# Design review: a minibinder against YbeY

The target is the endoribonuclease YbeY from Bdellovibrionales. Its binding site is a largely hydrophobic strand surface, bordered by a helix and by loops rich in glutamate.

Target sequence: MEILFVNKTKTEIPETFLMDWSEAIVSSLVERDVLIPSEVEELVAVFVDEEKIRELNLNFRSKDKATDVLSFAPVEESSLGELVFCIEVIRENAKEHKLSFEQELAYMYLHGVLHLLGFEHETNEEDAKEMFDLQDSIFENLSGQFF

Starting binder, 68 residues in two helices: RRRRRRRRRRRIRRKLRRLGRKGRRVFRKLERLASGDSAEPPEEREERFGFYLMIYEEILEDLRKLLQ

Modelled complex:
């Protein structure tokens, strides 16, 4: 699965890091028998500033407030969809969680991918626990390779 | 010298084919978003169209660089 980048900010994005992280996540999901449709070839990662994310949230409010990652269902079957990240939100969350920018981005990206795969955390506590347990297990297992 | 030129031409052809495939995938998304067949609001379609348009512009720049 390829990442297509859209950077609407002046901040440089660690694209190679995120591509390597995404590849590792996909391998981990396959090992855990989590199905990724075979027709999926790509995902779009969009980076925006606070002004833009605020505009998007006002206009397209179907949002997961717990993670600050905006997602769009795929336009067609060769895509997993689009994930929209706010640079300032990543920085604030990293500071709060005592993580580097890359660590926080990696965590938020993993969450976004699981959400696009159909995992939920707003419907009931059992589904939320399943999603976060999977998410945290993957992040913990892969952290030694990346961090 | 003749072997270097042949290897360079093969690299250029592979890059052109890869960019061509990526361009066709991106163009399909532009078409789907422009058609208005989805249930999403027009403003959302326009924003997402902009994402893929930026990607397409990058493909054109990559093509331009191959000719240098």
């Amino acid at each position: 699965m390829e990442i297509l980048f859209v950077n609407k900010t002046k901040t440089e994005i660690p694209e190679t890091f995120l591509m390597d992280w995404s590849e590792a996540i996909v391998s981990s999901l396959v090992e855990r028998d989590v199905l990724i449709p075979s027709e999926v070839e790509e995902l779009v990662a969009v980076f925006v500033d606070e002004e833009k994310i605020r505009e998007l949230n006002l206009n397209f409010r179907s949002k997961d407030k717990a993670t600050d990652v905006l997602s769009f269902a795929p336009v067609e079957e060769s895509s997993l969809g689009e994930l929209v990240f706010c640079i300032e939100v990543i920085r604030e969350n990293a500071k709060e969680h005592k993580l580097s920018f890359e660590q926080e981005l990696a965590y938020m990206y993993l969450h976004g991918v699981l959400h696009l795969l159909g995992f939920e955390h707003e419907t009931n506590e059992e589904d939320a626990k399943e999603m976060f347990d999977l998410q945290d297990s993957i992040f913990e297992n892969l952290s030694g390779q990346f961090f | 010298r003749r072997r270097r030129r042949r290897r360079r031409r093969r690299r250029i052809r592979r890059k052109l084919r890869r960019l061509g495939r990526k361009g066709r995938r991106v163009f399909r998304k532009l078409e789907r978003l422009a058609s208005g067949d989805s249930a999403e609001p027009p403003e959302e379609r326009e924003e997402r169209f902009g994402f893929y348009l930026m990607i397409y512009e990058e493909i054109l720049e990559d093509l331009r660089k191959l000719l240098q």

The binder's first helix sets basic side chains against target Glu2, Glu42 and Glu76, while its second covers the strands. Nothing here is measured in a laboratory: structures and outcomes are both computed. Each variant mutates the binder's running best and is compared with it.

## The strand surface and its bordering helix

The first variant changes arginine 18 to valine, glutamate 58 to glutamine and leucine 66 to isoleucine. Only Glu58 reaches the target, grazing its Phe5. The binder is predicted to bind about as before, and the start stays. Gln58 hydrogen-bonds to the backbone of target Phe5, without evident net benefit.

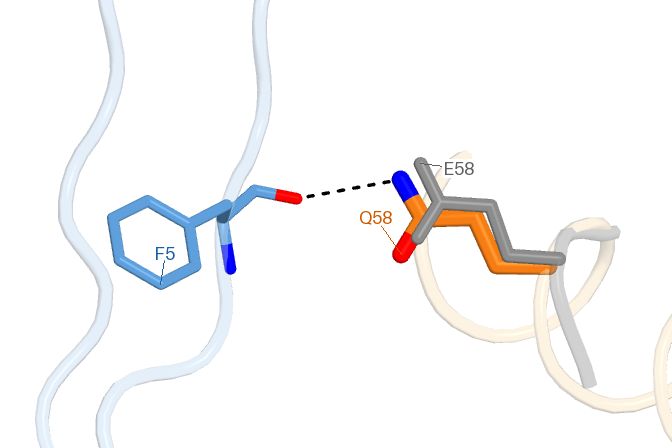
Glutamate 58 to glutamine beside target Phe5, with the old side chain gray, the new one orange and target residues blue. In every panel, a dashed line is a polar contact in that particular model; some don't hold up in repeat predictions, and the text doesn't count them.

Next come lysine 22 to glycine, aspartate 37 to alanine, arginine 45 to glutamine and glutamate 47 to leucine. Of these, Lys22 contacts target Glu2 and Leu4, and Glu47 pairs with target Lys52 near the like-charged Glu55. With these mutations, the modelled binder holds more loosely, and they are dropped. Leu47 meets target Asn59 and Phe60, but the pose shifts, and lost salt bridges may contribute.

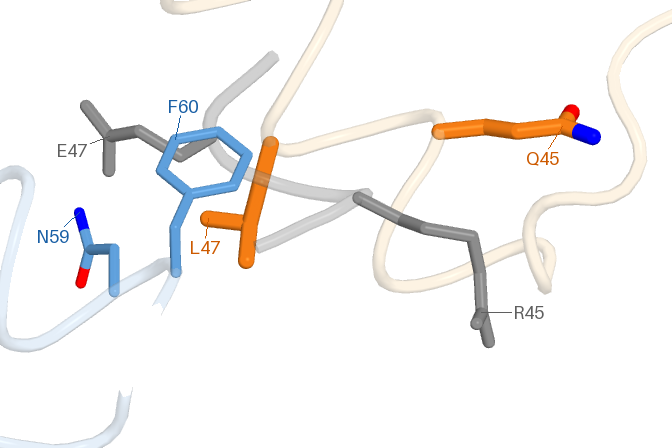
Glutamate 47 to leucine and arginine 45 to glutamine, with target Asn59 and Phe60 and the old binder laid onto the new pose.

Serine 38 to valine, isoleucine 55 to leucine and glutamate 58 to glutamine follow. Ser38 has no stable contact, Ile55 rests on target Leu4, Val6 and Val44, and Glu58 grazes target Phe5. Predicted affinity increases, making this the running best. Leu55 keeps the same partners, Gln58 forms its backbone bond, and Val38 reaches target Val75. Better hydrophobic fit is plausible, though no mutation is isolated.

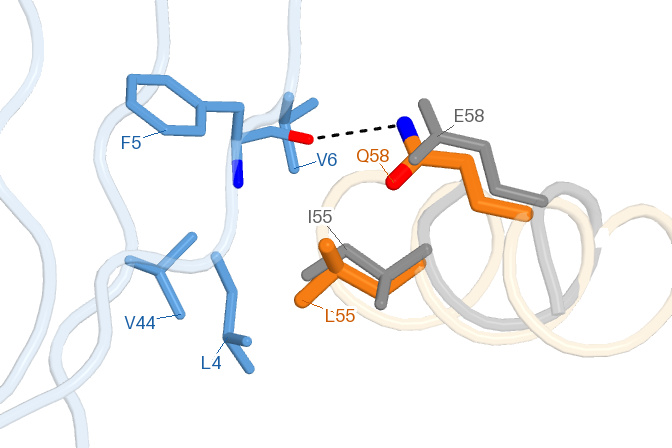
Isoleucine 55 to leucine and glutamate 58 to glutamine, with target Leu4, Phe5, Val6 and Val44.

Another variant combines lysine 29 to glutamine, glutamate 47 to tyrosine, phenylalanine 51 to asparagine and methionine 54 to asparagine. Lys29 pairs with target Glu42 and Glu76, and Glu47 with target Lys52; Phe51 and Met54 cover target Val6 and Lys8. The prediction is looser binding than the running best, which stands. Those salt bridges disappear and Asn51 loses target Val84, suggesting that small polar groups cover this surface poorly.

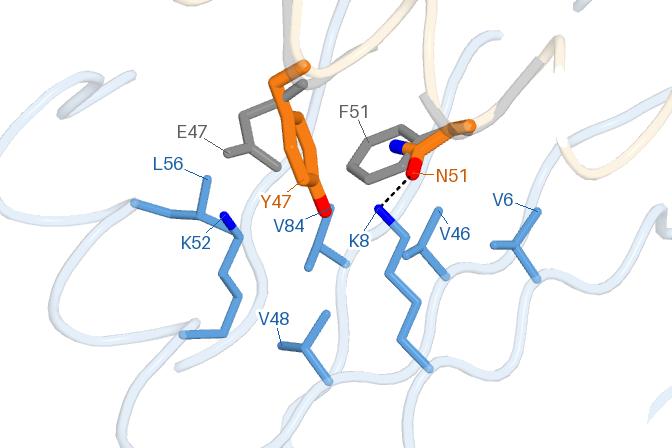
Glutamate 47 to tyrosine and phenylalanine 51 to asparagine, near target Lys8, Val46, Lys52 and Val84.

Arginine 48 to proline comes with methionine 54 to leucine and leucine 55 to isoleucine. Arg48 engages target Phe72, Ala73 and Glu82, and the other two share target Val6. Applied to the running best, the set strongly disfavors predicted binding and is discarded. No reliable pose emerges; proline probably disrupts the second helix.

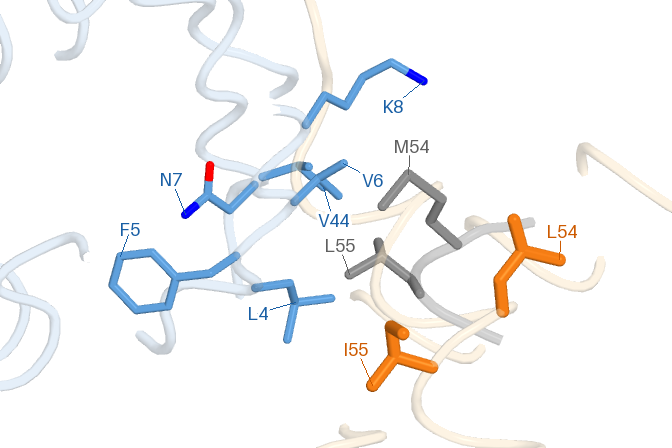
Leucine 55 to isoleucine and methionine 54 to leucine, laid onto the earlier pose near target Leu4, Val6, Lys8 and Val44.

Arginine 18 to valine, lysine 22 to glycine and glutamate 47 to leucine now appear together. Arg18 has no stable contact, while Lys22 and Glu47 pair with target Glu2 and Lys52, respectively. The binder is now expected to bind more readily and becomes the running best. Leu47 lies against target Asn59 and Phe60, and binder Arg21 takes over the bridge to target Glu2. That compensation may explain why two mutations from an earlier losing set are acceptable here.

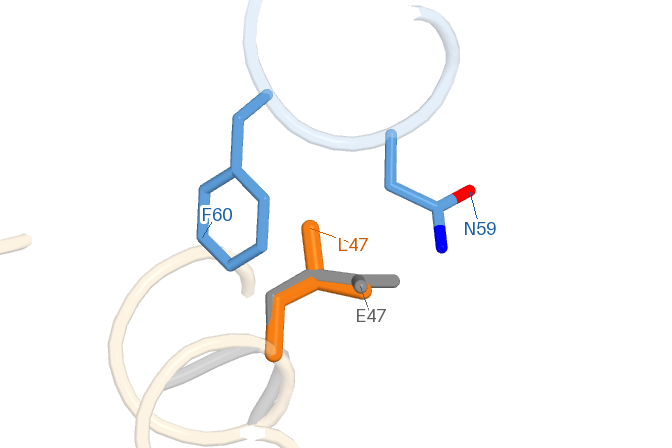
Glutamate 47 to leucine beside target Asn59 and Phe60, with the old binder laid onto the new pose.

## The acidic rim and the central patch

Arginine 13 to leucine, methionine 54 to phenylalanine and leucine 66 to isoleucine alter one contact residue, Met54, which lies against target Lys8 and Lys52. Once they are made, modelled binding is far looser, so none is kept. Phe54 retains both partners and adds target Val48, so its contacts do not explain the loss.

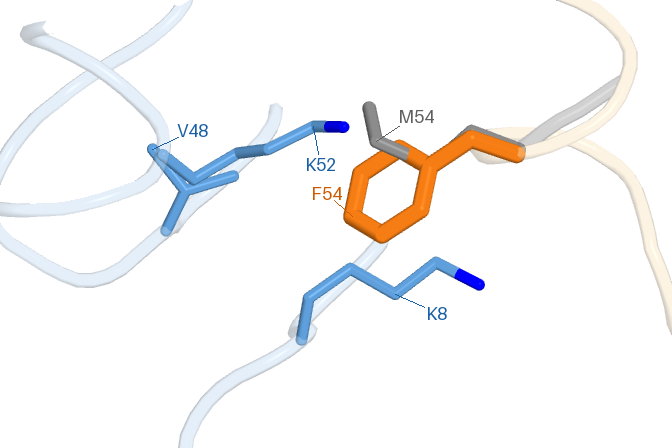
Methionine 54 to phenylalanine, with target Lys8, Val48 and Lys52.

The next set is glycine 22 to valine, arginine 25 to glycine, leucine 33 to tyrosine and phenylalanine 51 to tyrosine. Gly22 and Leu33 only brush the target. Arg25 bridges target Glu2, Glu41 and Glu42, and Phe51 sits among target Leu56, Phe72, Glu82 and Val84. Computed affinity decreases sharply, and the set is dropped. The pose moves, Gly25 forms no bridges, and Tyr51 keeps only target Leu56 and Phe72. Either loss could be responsible.

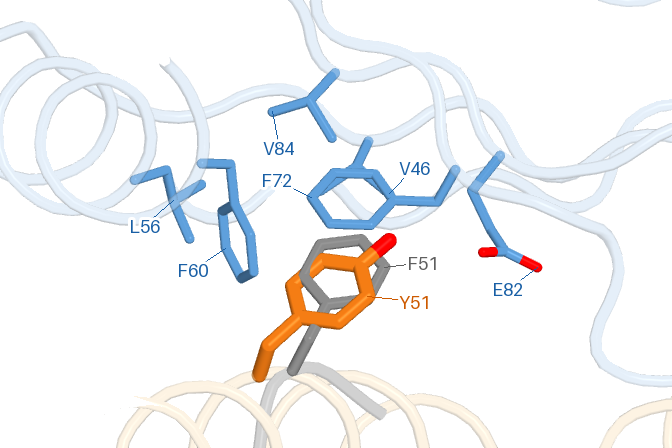
Phenylalanine 51 to tyrosine among target Leu56, Phe72, Glu82 and Val84.

Glycine 22 to histidine and arginine 28 to lysine join tyrosine 52 to phenylalanine and glutamine 58 to arginine. Gly22 skims target Leu4 and Arg28 pairs with target Glu76; Tyr52 hydrogen-bonds to target Glu82, and Gln58 to the target's Asn7 backbone. This variant is predicted to be far looser than the running best, which stays. Phe52 still packs but lacks the bonding hydroxyl, and Arg58 loses stable contact, so the missing hydrogen bonds are likely causes.

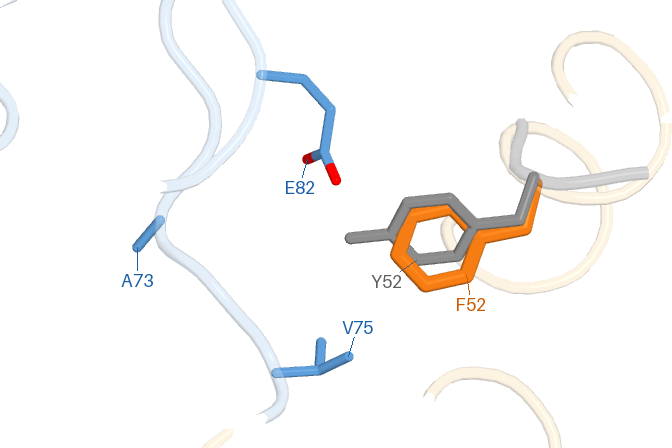
Tyrosine 52 to phenylalanine, with target Ala73, Val75 and Glu82.

Arginine 21 to alanine, arginine 25 to proline, arginine 28 to lysine and leucine 47 to tyrosine come next. The arginines pair with target glutamates, and Leu47 touches target Asn59 and Phe60. Together the mutations strongly disfavor modelled binding and are set aside. The binder cannot be placed reliably, perhaps because charge is lost and proline distorts the first helix.

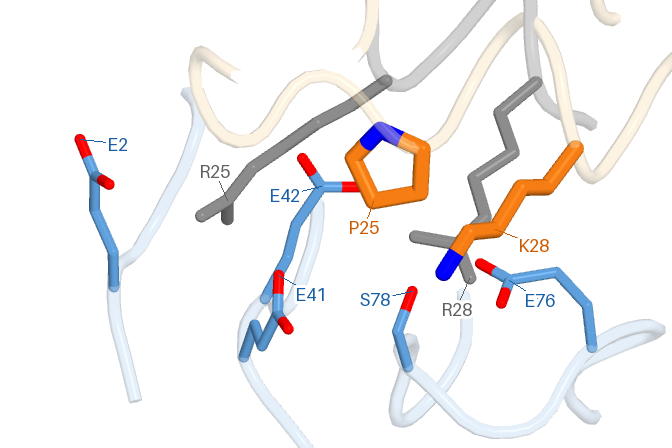
Arginine 25 to proline and arginine 28 to lysine, with target Glu2, Glu41, Glu42 and Glu76.

Arginine 13 to leucine and methionine 54 to phenylalanine return with glutamate 46 to valine. Only Met54 contacts the target, at its Lys8 and Lys52. The binder is predicted to bind far less readily, leaving the running best unchanged. Phe54 again adds target Val48. Its rigid ring may fit less well than flexible methionine, but both variants also carry Leu13, so the cause remains open.

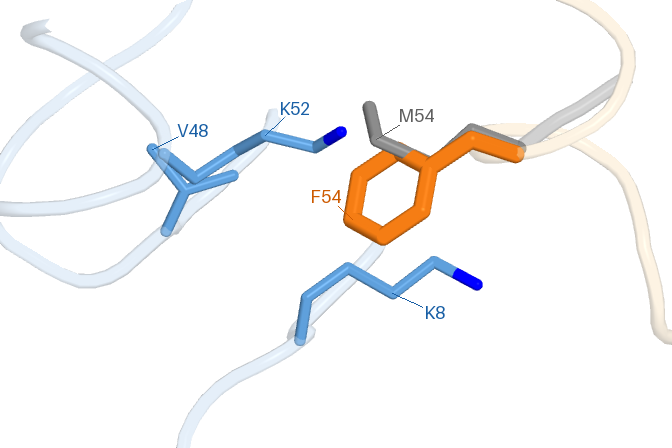
Methionine 54 to phenylalanine beside target Lys8, Val48 and Lys52.

Another variant changes glycine 22 to tryptophan, arginine 25 to lysine and glutamine 58 to tryptophan. The old residues meet, in order, target Leu4, the acidic rim, and target Val6 through Lys8. With these in place, the computed hold is far looser, and they are dropped. Both tryptophans pack widely, but Lys25 misses target Glu41 and the bond to target Asn7 disappears. The added bulk may unseat binder Arg48 and Phe51, which both lose packing.

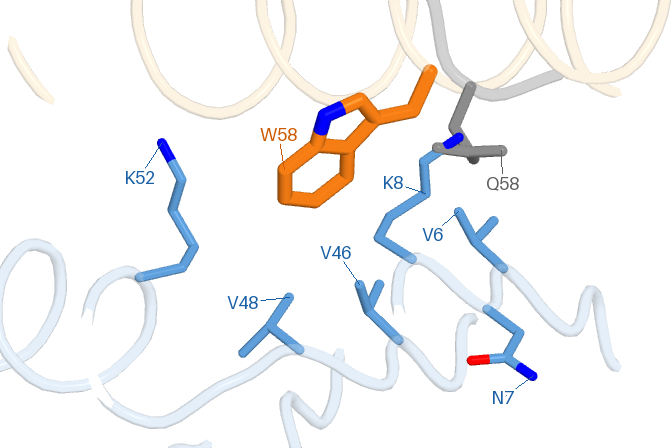
Glutamine 58 to tryptophan, near target Val6, Asn7, Lys8 and Lys52.

Arginine 25 to lysine, lysine 29 to leucine and phenylalanine 51 to tyrosine replace two partners of the rim's glutamates and the ring on the central patch. Predicted affinity decreases greatly, and the running best stays. Tyr51 keeps the ring's partners, while Lys25 loses target Glu2 and Leu29 retains only target Val75. Lost charge pairing or the cost of burying a hydroxyl could account for it.

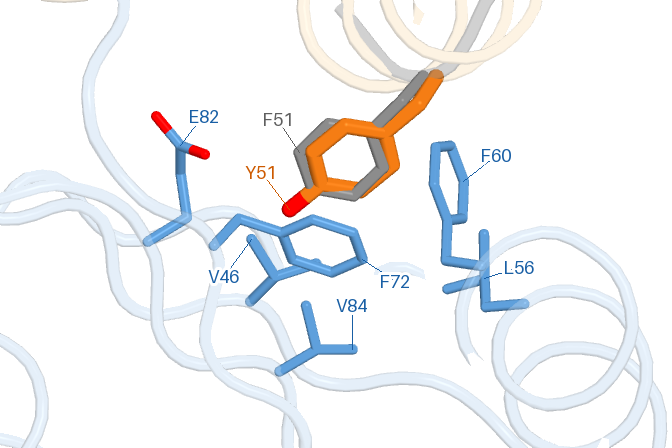
Phenylalanine 51 to tyrosine, with target Leu56, Phe72, Glu82 and Val84.

Arginine 25 to histidine, leucine 33 to methionine and phenylalanine 51 to arginine alter the rim bridges, a light touch on target Val75 and the central packing. Binding is expected to be far looser than for the running best, so none is retained. No dependable pose results; a charge on the hydrophobic patch and a mostly neutral histidine at the rim are both plausible causes.

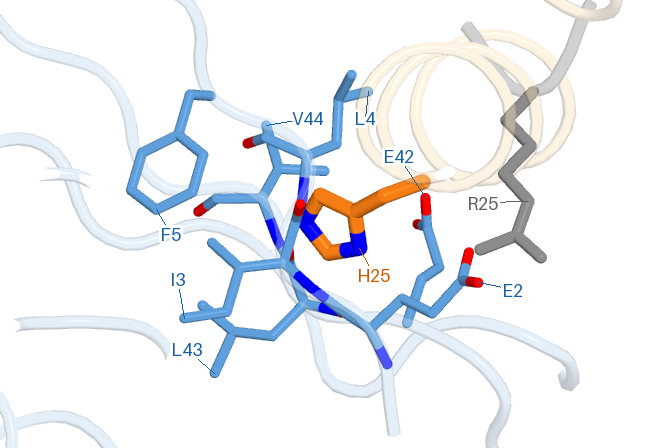
Arginine 25 to histidine, laid onto the earlier pose near target Glu2, Leu4 and Glu42.

## The periphery near target Val75

Arginine 6 to proline, phenylalanine 27 to isoleucine, glutamate 40 to leucine and leucine 60 to methionine involve just one faint contact, from Glu40 to target Val75. Applied to the running best, they favor predicted binding and are carried forward. Leu40 still only brushes that valine, while binder Lys29 trades target Glu76 for Glu82 and binder Glu44 gains target Phe60. The mutated residues' contacts do not explain the gain.

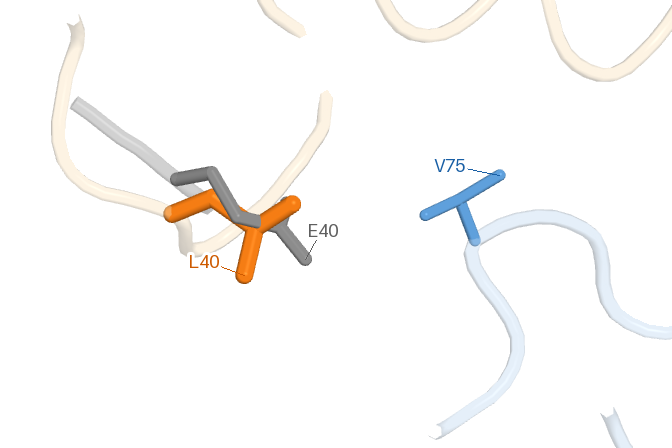
Glutamate 40 to leucine beside target Val75.

Glycine 20 to arginine, glycine 23 to alanine and leucine 33 to valine likewise involve one faint contact, from Leu33 to target Val75. The binder is predicted to bind much as before, and the running best stays. Val33 now rests on that valine, apparently adding little.

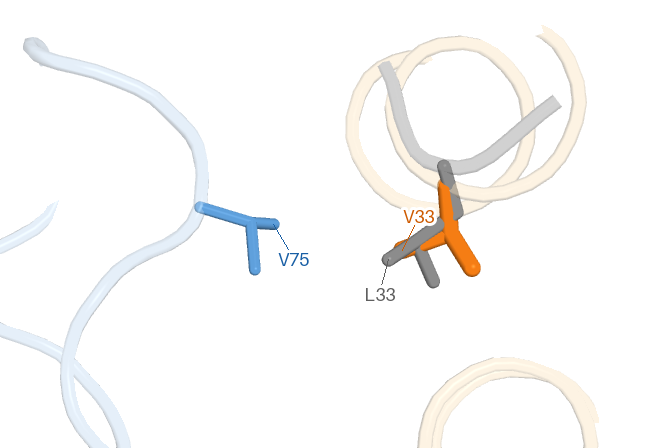
Leucine 33 to valine beside target Val75.

## The whole interface

The best design ranks far above the start and has a confidently predicted interface. Its new residues are Pro6, Val18, Gly22, Ile27, Val38, Leu40, Leu47, Leu55, Gln58 and Met60.

Best binder: RRRRRPRRRRRIRRKLRVLGRGGRRVIRKLERLASGDVALPPEERELRFGFYLMLYEQIMEDLRKLLQ

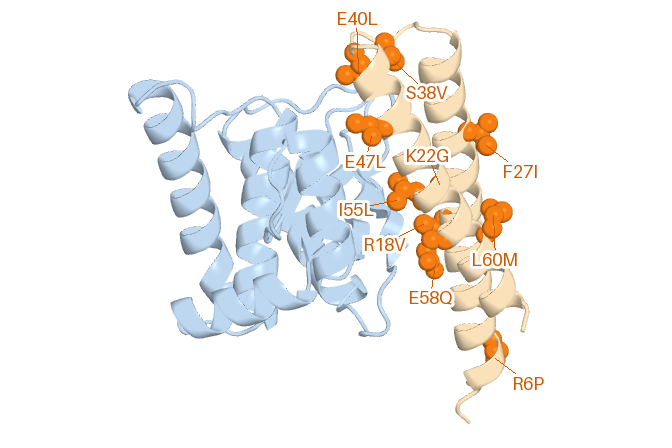
The final complex, with the target pale blue, the binder pale orange and side chains that differ from the start as orange spheres.

The predictions favor a basic first helix, with binder Arg21, Arg25, Arg28 and Lys29 facing the target's glutamates. On the second helix they favor hydrophobic Leu47, Phe51, Met54 and Leu55 over the strands and bordering helix. Polar groups complete the fit: binder Arg48 bonds to the backbone of target Ala73, Tyr52 bonds to target Glu82, and Gln58 lies along target Val6 through Lys8. In the binder's loop, Val38 covers target Val75.

The predictions disfavor sets that put proline within the contacting stretches of helix, replace Arg25 or Lys29, make position 51 more polar, remove the Tyr52 hydroxyl, or place large aromatics at 54 or 58. Because every variant combines mutations, each of these preferences remains an inference.